A nanobody against a Roseobacteraceae DUF3168 protein

The starting design is a nanobody that sits across a helical face of a DUF3168 domain-containing protein from Roseobacteraceae. Every structure and binding outcome here is computed, not measured.

Target: MEEALTTLVLGHAPLRDLVGGRVHWLRQPRDAEGFPYVNLTLVSDLHAYHMEGPSGLHRTRVQTDTWAETYGTATSVRRALTDHLSGFRGREGAIRFQGIFVGEARDFNDETTGGERQLFRASVDLDISWNEEV

Starting nanobody, numbered sequentially rather than by an antibody scheme: QVQLQESGGGLVQAGGSLRLSCAASGSISSIDIRGWYRQAPGKQRELLASISSGGLEFYADSVKDRFTISRDNAKNTVYLQINSLKPEDTAVYYCNSLIIRGGVADDDYWGQGTQVTVSS

This is the structural model for those sequences.
Amino acid sequence: MEEALTTLVLGHAPLRDLVGGRVHWLRQPRDAEGFPYVNLTLVSDLHAYHMEGPSGLHRTRVQTDTWAETYGTATSVRRALTDHLSGFRGREGAIRFQGIFVGEARDFNDETTGGERQLFRASVDLDISWNEEV
Amino acid sequence: QVQLQESGGGLVQAGGSLRLSCAASGSISSIDIRGWYRQAPGKQRELLASISSGGLEFYADSVKDRFTISRDNAKNTVYLQINSLKPEDTAVYYCNSLIIRGGVADDDYWGQGTQVTVSS
């Protein structure tokens, strides 16, 4: 599912124009450079079951974090994410997105990163219903 | 390790149409985003359209009603149909492939470009 979600995010040109290829799972790589960037974090993954066993349906919560050098940039990237993903249904590779729902948005001002840069973090969670298809 | 080859550019009168092709060869990933860009002299390269391996399409507002992107995965080829051409569409047109591996974007791959010239 991770590759499919990354592909879905970067397939939206307004997002790609803002972040380039800077979409990462968990954290930005140590040698990666540039702002803004988006981190994706798996928060939970629930499998649906039916009487014959697992149905293959997943409900996954992913936290998105946009890191930027200005508040306006951080919130602009998050808005582009939510505008693109809210209510999305479709296929990407072997993954069928049954629906993506946008959760609560959160803003942070993190001054603790070395003290040399003031970075802004804009967060929003995604609730994703998905299954694998052949 | 991926090589991209554009074709189909040329000189065309305003109001005309062209079909650009971008064939990919080499080490092909199963998950990618293919795109068409253009760059006019003195301007920055701009994205026109993209299509994911899953068939998700995007179009820039400036070309949304005139350009159509498509892909043929069996031939590893992406097409751009460009209709109702205007002199302002004169540019070098580049194709691009962004490979997705392990949930992250790898480096971009670019073609050498094909010239499209629209005469009035």
């Amino acid at each position: 599912m991770e590759e499919a979600l990354t592909t879905l995010v970067l397939g939206h040109a307004p997002l790609r124009d803002l972040v380039g290829g800077r979409v990462h799972w968990l954290r930005q790589p140590r040698d990666a450079e540039g702002f803004p960037y988006v981190n994706l974090t798996l928060v939970s993954d629930l499998h649906a079951y039916h009487m014959e066993g697992p149905s293959g349906l997943h409900r996954t919560r992913v936290q998105t974090d946009t890191w930027a050098e200005t508040y306006g940039t951080a919130t602009s990237v998050r808005r582009a994410l939510t505008d693109h993903l809210s209510g999305f249904r479709g296929r990407e590779g072997a993954i069928r997105f049954q629906g993506i729902f946008v959760g609560e948005a959160r803003d942070f001002n993190d001054e603790t990163t070395g003290g040399e840069r003031q970075l802004f973090r804009a967060s929003v969670d995604l609730d994703i219903s998905w299954n694998e298809e052949v | 390790q991926v090589q991209l080859q554009e074709s189909g550019g040329g000189l065309v009168q305003a109001g005309g149409s062209l079909r650009l092709s971008c064939a990919a060869s080499g080490s092909i990933s199963s998950i990618d985003i293919r795109g068409w860009y253009r760059q006019a002299p003195g301007k920055q390269r701009e994205l026109l359209a993209s299509i994911s391996s899953g068939g998700l399409e995007f179009y820039a507002d400036s070309v949304k009603d005139r350009f159509t992107i498509s892909r043929d995965n069996a031939k590893n080829t992406v097409y751009l149909q460009i209709n109702s051409l205007k002199p302002e569409d004169t540019a070098v047109y580049y194709c691009n492939s962004l490979i997705i591996r392990g949930g992250v974007a790898d480096d971009d791959y670019w073609g050498q470009g094909t010239q499209v010239t629209v005469s009035s």

The binder's CDR1 rests on the target's helical residues from Glu3 to Gly11, while CDR2 hydrogen-bonds to target Glu92 on a strand. CDR3 reaches target Gly21 and Trp25 and surrounds Arg16 with a hydrogen bond, a salt bridge and nonpolar packing. This design is the first lead.

1. S52N and F58M change CDR2, where Ser52 hydrogen-bonds to target Glu92 and Phe58 lies against Ala13 and Pro14. The variant is predicted to be a far worse binder. No reliable pose emerges. Crowding by asparagine or loss of the aromatic ring could be responsible, but the edits cannot be separated.

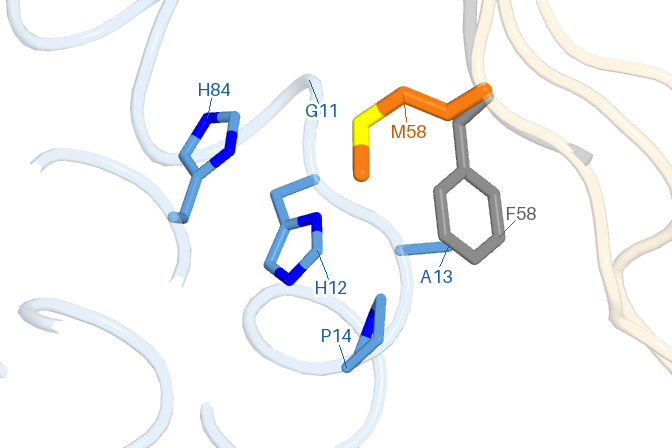
F58M near target Gly11 to Pro14 and His84, overlaid on the earlier pose, with the old side chain gray, the new orange and the target blue. Here and below, any dashes link polar atoms that lie close in one sampled model; some don't hold up in repeat predictions, and the text doesn't count them.

2. I33S replaces a CDR1 isoleucine that covers target Thr7, Leu10 and Gly11. The edit is predicted to make binding much worse. The binder has no dependable placement, perhaps because small, polar serine leaves this patch of helix uncovered.

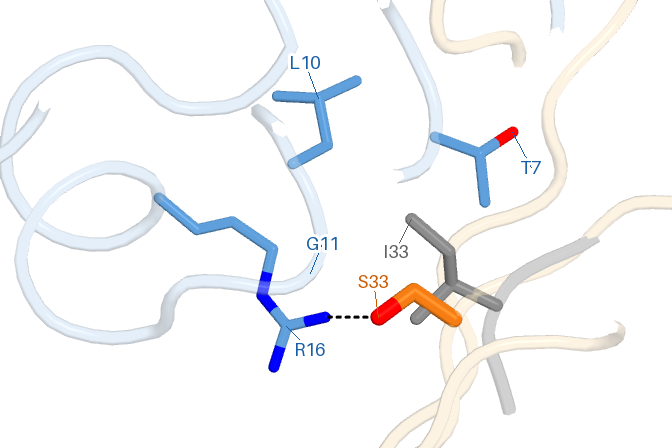
I33S beside target Thr7, Leu10, Gly11 and Arg16.

3. G54N adds a side chain to a CDR2 glycine whose backbone hydrogen-bonds to target Glu92. The computed consequence for complex formation is a large loss. Docking becomes uncertain, suggesting that the turn needs glycine's flexibility or small size.

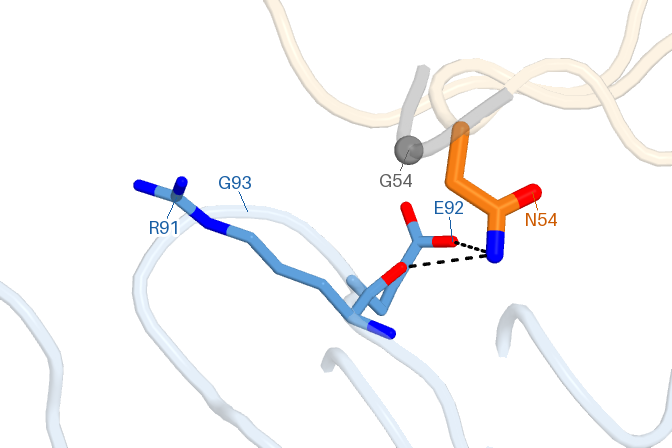
G54N beside target Arg91, Glu92 and Gly93.

4. I100V shortens a CDR3 residue that touches target Glu3, Thr6 and Thr7. This variant is predicted to bind less strongly. Valine keeps all three partners, so the contacts do not explain the drop, though it may fill the space less well.

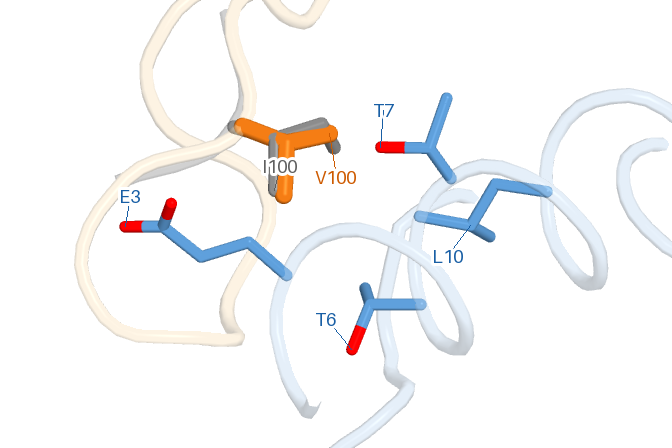
I100V with target Glu3, Thr6, Thr7 and Leu10.

5. S53F and F58V replace a serine bonded to target Glu92 and the ring resting on Ala13 and Pro14. The expected result is a much poorer binder. No credible complex is modelled. Both variants lacking Phe58 fare badly, which hints that the ring matters, but each carries a second edit.

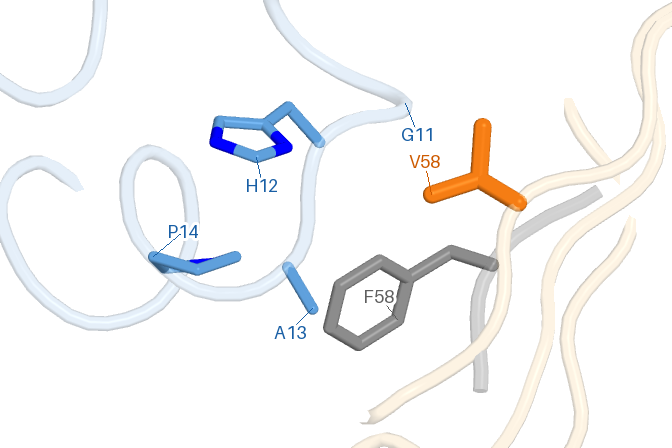
F58V with target Gly11, His12, Ala13 and Pro14.

6. D108E lengthens the CDR3 acid that forms a salt bridge with target Arg16. The edit is expected to improve binding, and the variant becomes the current lead. The bridge persists, and binder Leu47 now meets Arg16 too. Binder Ser50 and Gly54 gain hydrogen bonds to the backbones of target Gly11 and Gly93, respectively. The binder's Ile33, Ser53 and Phe58 each lose a contact, so the longer acid may let it settle differently.

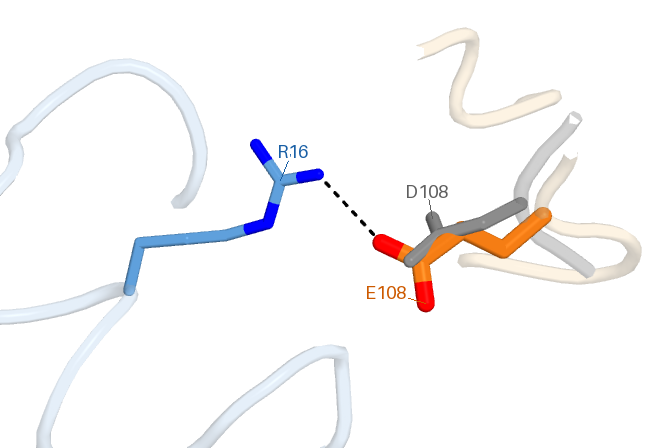
D108E with target Arg16.

7. G102Y puts a ring on a CDR3 glycine whose backbone bonds to target Glu3. The predicted effect on complex formation is a loss. That bond survives and tyrosine adds no contact, leaving the cause unclear.

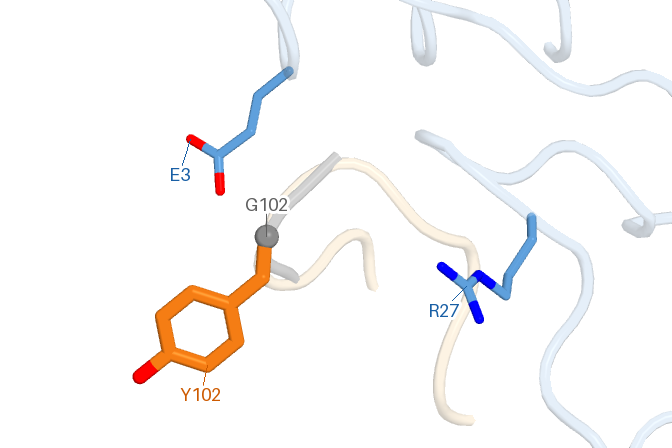
G102Y with target Glu3 and Arg27.

8. S52A removes the CDR2 hydroxyl that hydrogen-bonds to target Glu92. The variant is predicted to bind more strongly, and it becomes the current lead. Alanine only grazes target Thr7 and Glu92, but the backbones of binder Gly55 and Leu56 now bond to Glu92, and Ile33 regains target Gly11. A smaller residue seems to let the loop wrap around the glutamate.

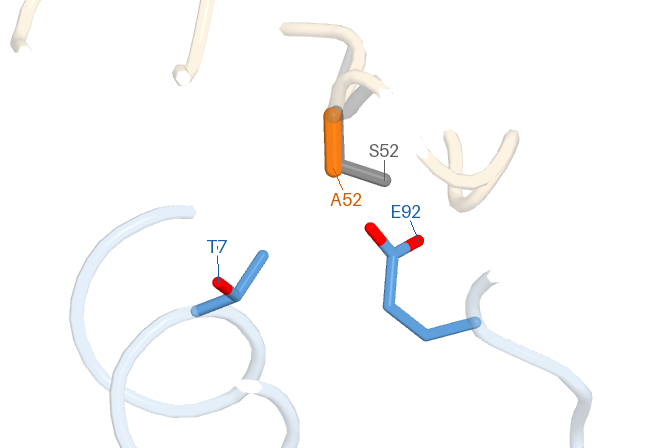
S52A with target Thr7 and Glu92.

9. L98V shortens the CDR3 leucine that lies against target Leu10 and Arg16. This is modelled as a far worse binder. Its pose is unresolved, plausibly because valine cannot reach far enough to support both target residues.

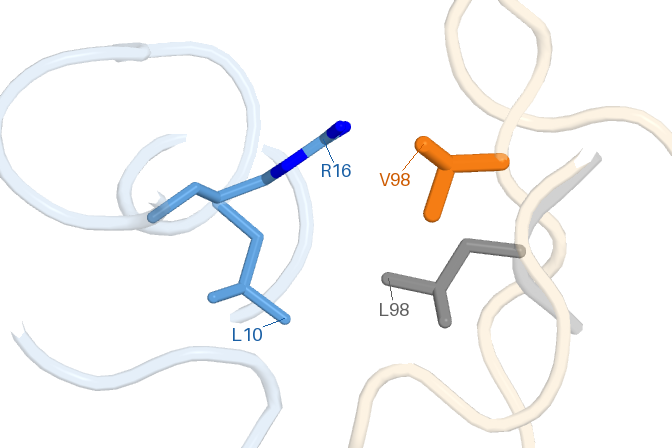
L98V with target Leu10 and Arg16.

10. I100Y enlarges Ile100, which in the current lead contacts target Thr6. The edit is predicted to weaken binding. Tyrosine touches target Thr6 and Leu10 and bonds to the Val23 backbone, and other binder residues pick up target Leu8, His24 and Pro29. However, binder Ile33 and Ser50 lose target Gly11, and Leu47 loses Arg16. The ring may shift the binder off better contacts; with the valine result, this suggests a site that suits isoleucine's size.

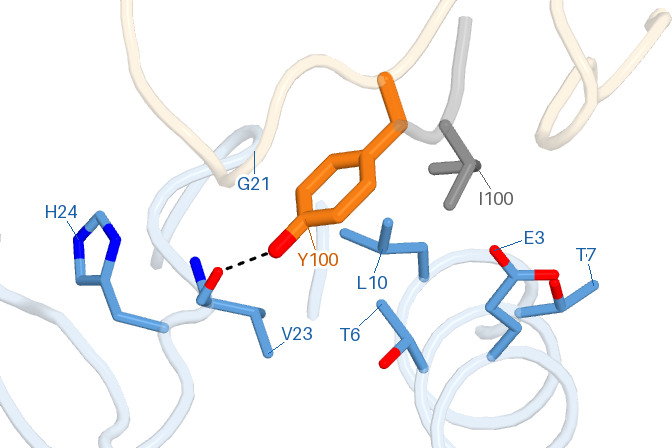
I100Y with target Glu3, Thr6, Thr7, Leu10, Gly21, Val23 and His24.

11. G55V places a branched side chain on a CDR2 glycine whose backbone bonds to target Glu92. Complex formation is computed to suffer a large loss. Valine gives up that bond and merely brushes target Arg91. Although binder Ser53 gains bonds to Glu92, Gly54 loses target Gly93, Leu56 trades Phe88 for Gly11, and Leu47 leaves Arg16. Valine likely distorts the turn.

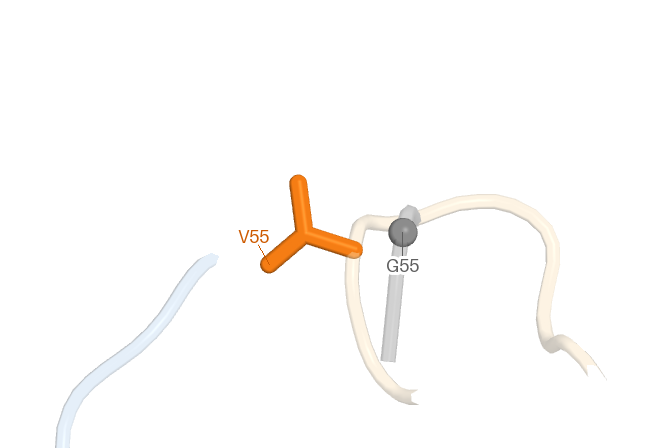
G55V, with the old binder overlaid on the new pose and no target residue near enough to draw.

12. N96M and L98M alter two CDR3 partners of target Arg16: Asn96 hydrogen-bonds to it, and Leu98 contacts it and Leu10. The variant is expected to bind far less strongly. No trustworthy pose is found. Methionine cannot replace asparagine's polar amide and is floppier than leucine, so either edit could be the cause.

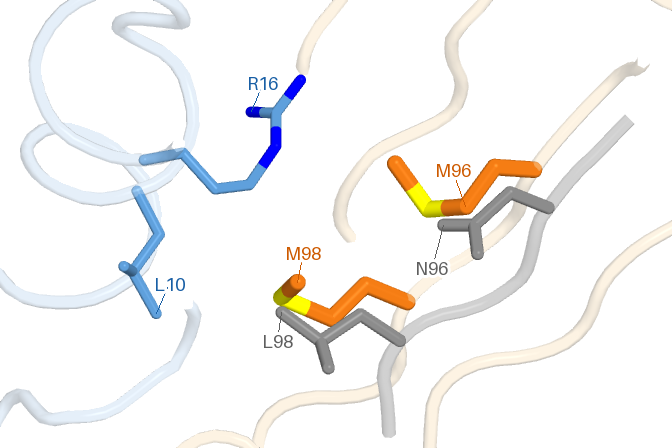
N96M and L98M with target Leu10 and Arg16.

13. A52G and V104N change two lightly engaged residues: Ala52 skims target Thr7 and Glu92, and Val104 skims Thr6 and Val23 to Trp25. The variant is predicted to be a better binder and becomes the current lead. Gly52 remains marginal, while Asn104 rests on target His24 and bonds to the Trp25 backbone. Binder Ser53 gains a backbone bond to target Glu92, Ser50 packs against Gly11 and Phe58 meets Thr7, while Ile33 and Leu56 each shed a contact. The new amide, a freer CDR2 or both may account for the gain.

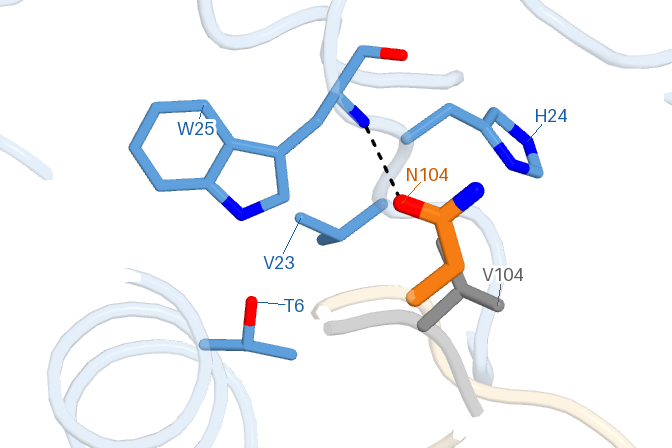
V104N with target Thr6, Val23, His24 and Trp25.

14. S53H replaces a serine that now holds target Glu92 through its backbone. Predicted binding is about the same, and the lead stands. Histidine keeps the bond, which presumably depends little on the side chain.

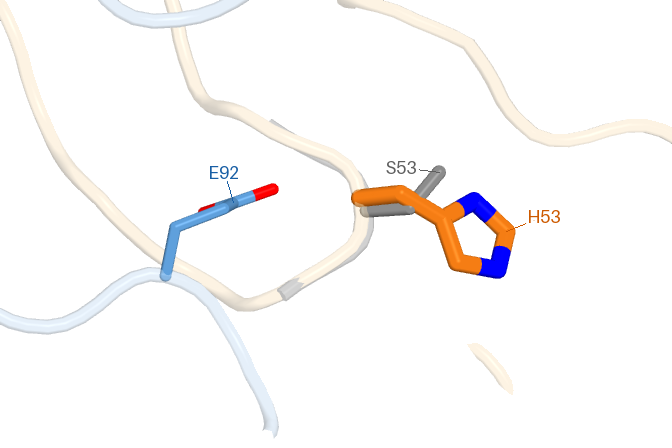
S53H with target Glu92.

15. G103H adds a ring to a CDR3 glycine whose backbone bonds to target Thr6 and Trp25. The modelled complex is about as favorable as before, so the edit is not kept. Histidine touches target Glu2, Glu3 and Trp25 and bonds to Glu3. The backbone bond to Trp25 goes, as does binder Ile31's contact with Glu3, so gains and losses may cancel.

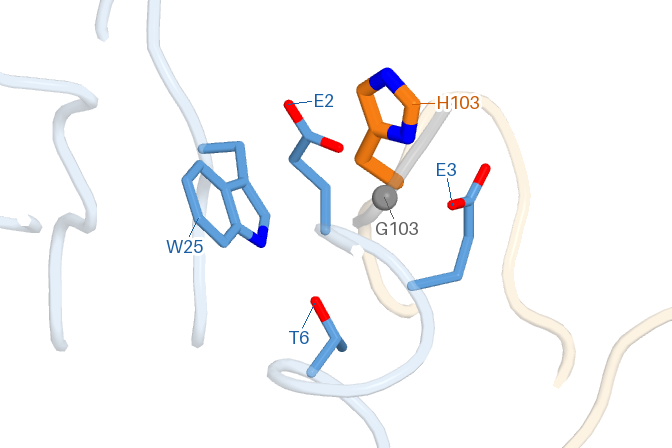
G103H with target Glu2, Glu3, Thr6 and Trp25.

The best design is variant 13, which differs from the start by S52G, V104N and D108E. It is predicted to bind far better, with a confidently modelled interface.

Its sequence: QVQLQESGGGLVQAGGSLRLSCAASGSISSIDIRGWYRQAPGKQRELLASIGSGGLEFYADSVKDRFTISRDNAKNTVYLQINSLKPEDTAVYYCNSLIIRGGNADDEYWGQGTQVTVSS

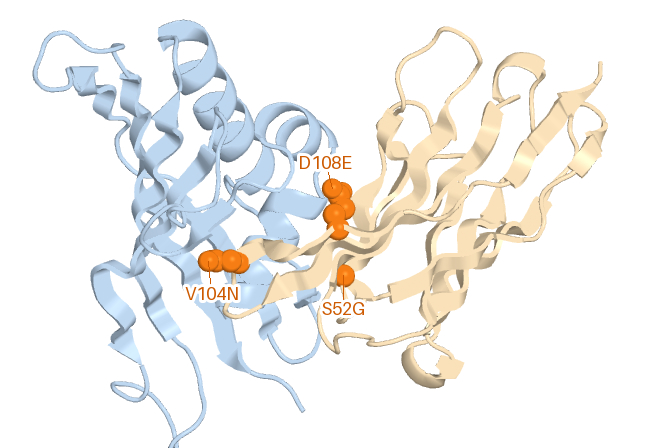
The whole final complex, with the target pale blue, the binder pale orange and side chains that differ from the start as orange spheres.

Against the target's helical face, the predictions favor well-fitted nonpolar side chains on the binder: Ile33 on Thr7 and Leu10, Leu98 on Leu10 and Arg16, and Ile100 on Glu3 and Thr7. They argue against shrinking any of these or putting tyrosine at 100. Phe58 looks worth keeping, though it is never changed alone. Opposite target Arg16, they favor glutamate over aspartate at binder position 108, with Asn96 bonding alongside.

Target Glu92 appears best held by the CDR2 backbone, with alanine or glycine at 52 and glycine at 54 and 55. Binder Asn104 offers a bond to the target's Trp25 backbone, though its own benefit is not isolated. Histidine at binder position 53 or 103 brings no predicted gain, and glycine is favored over tyrosine at 102.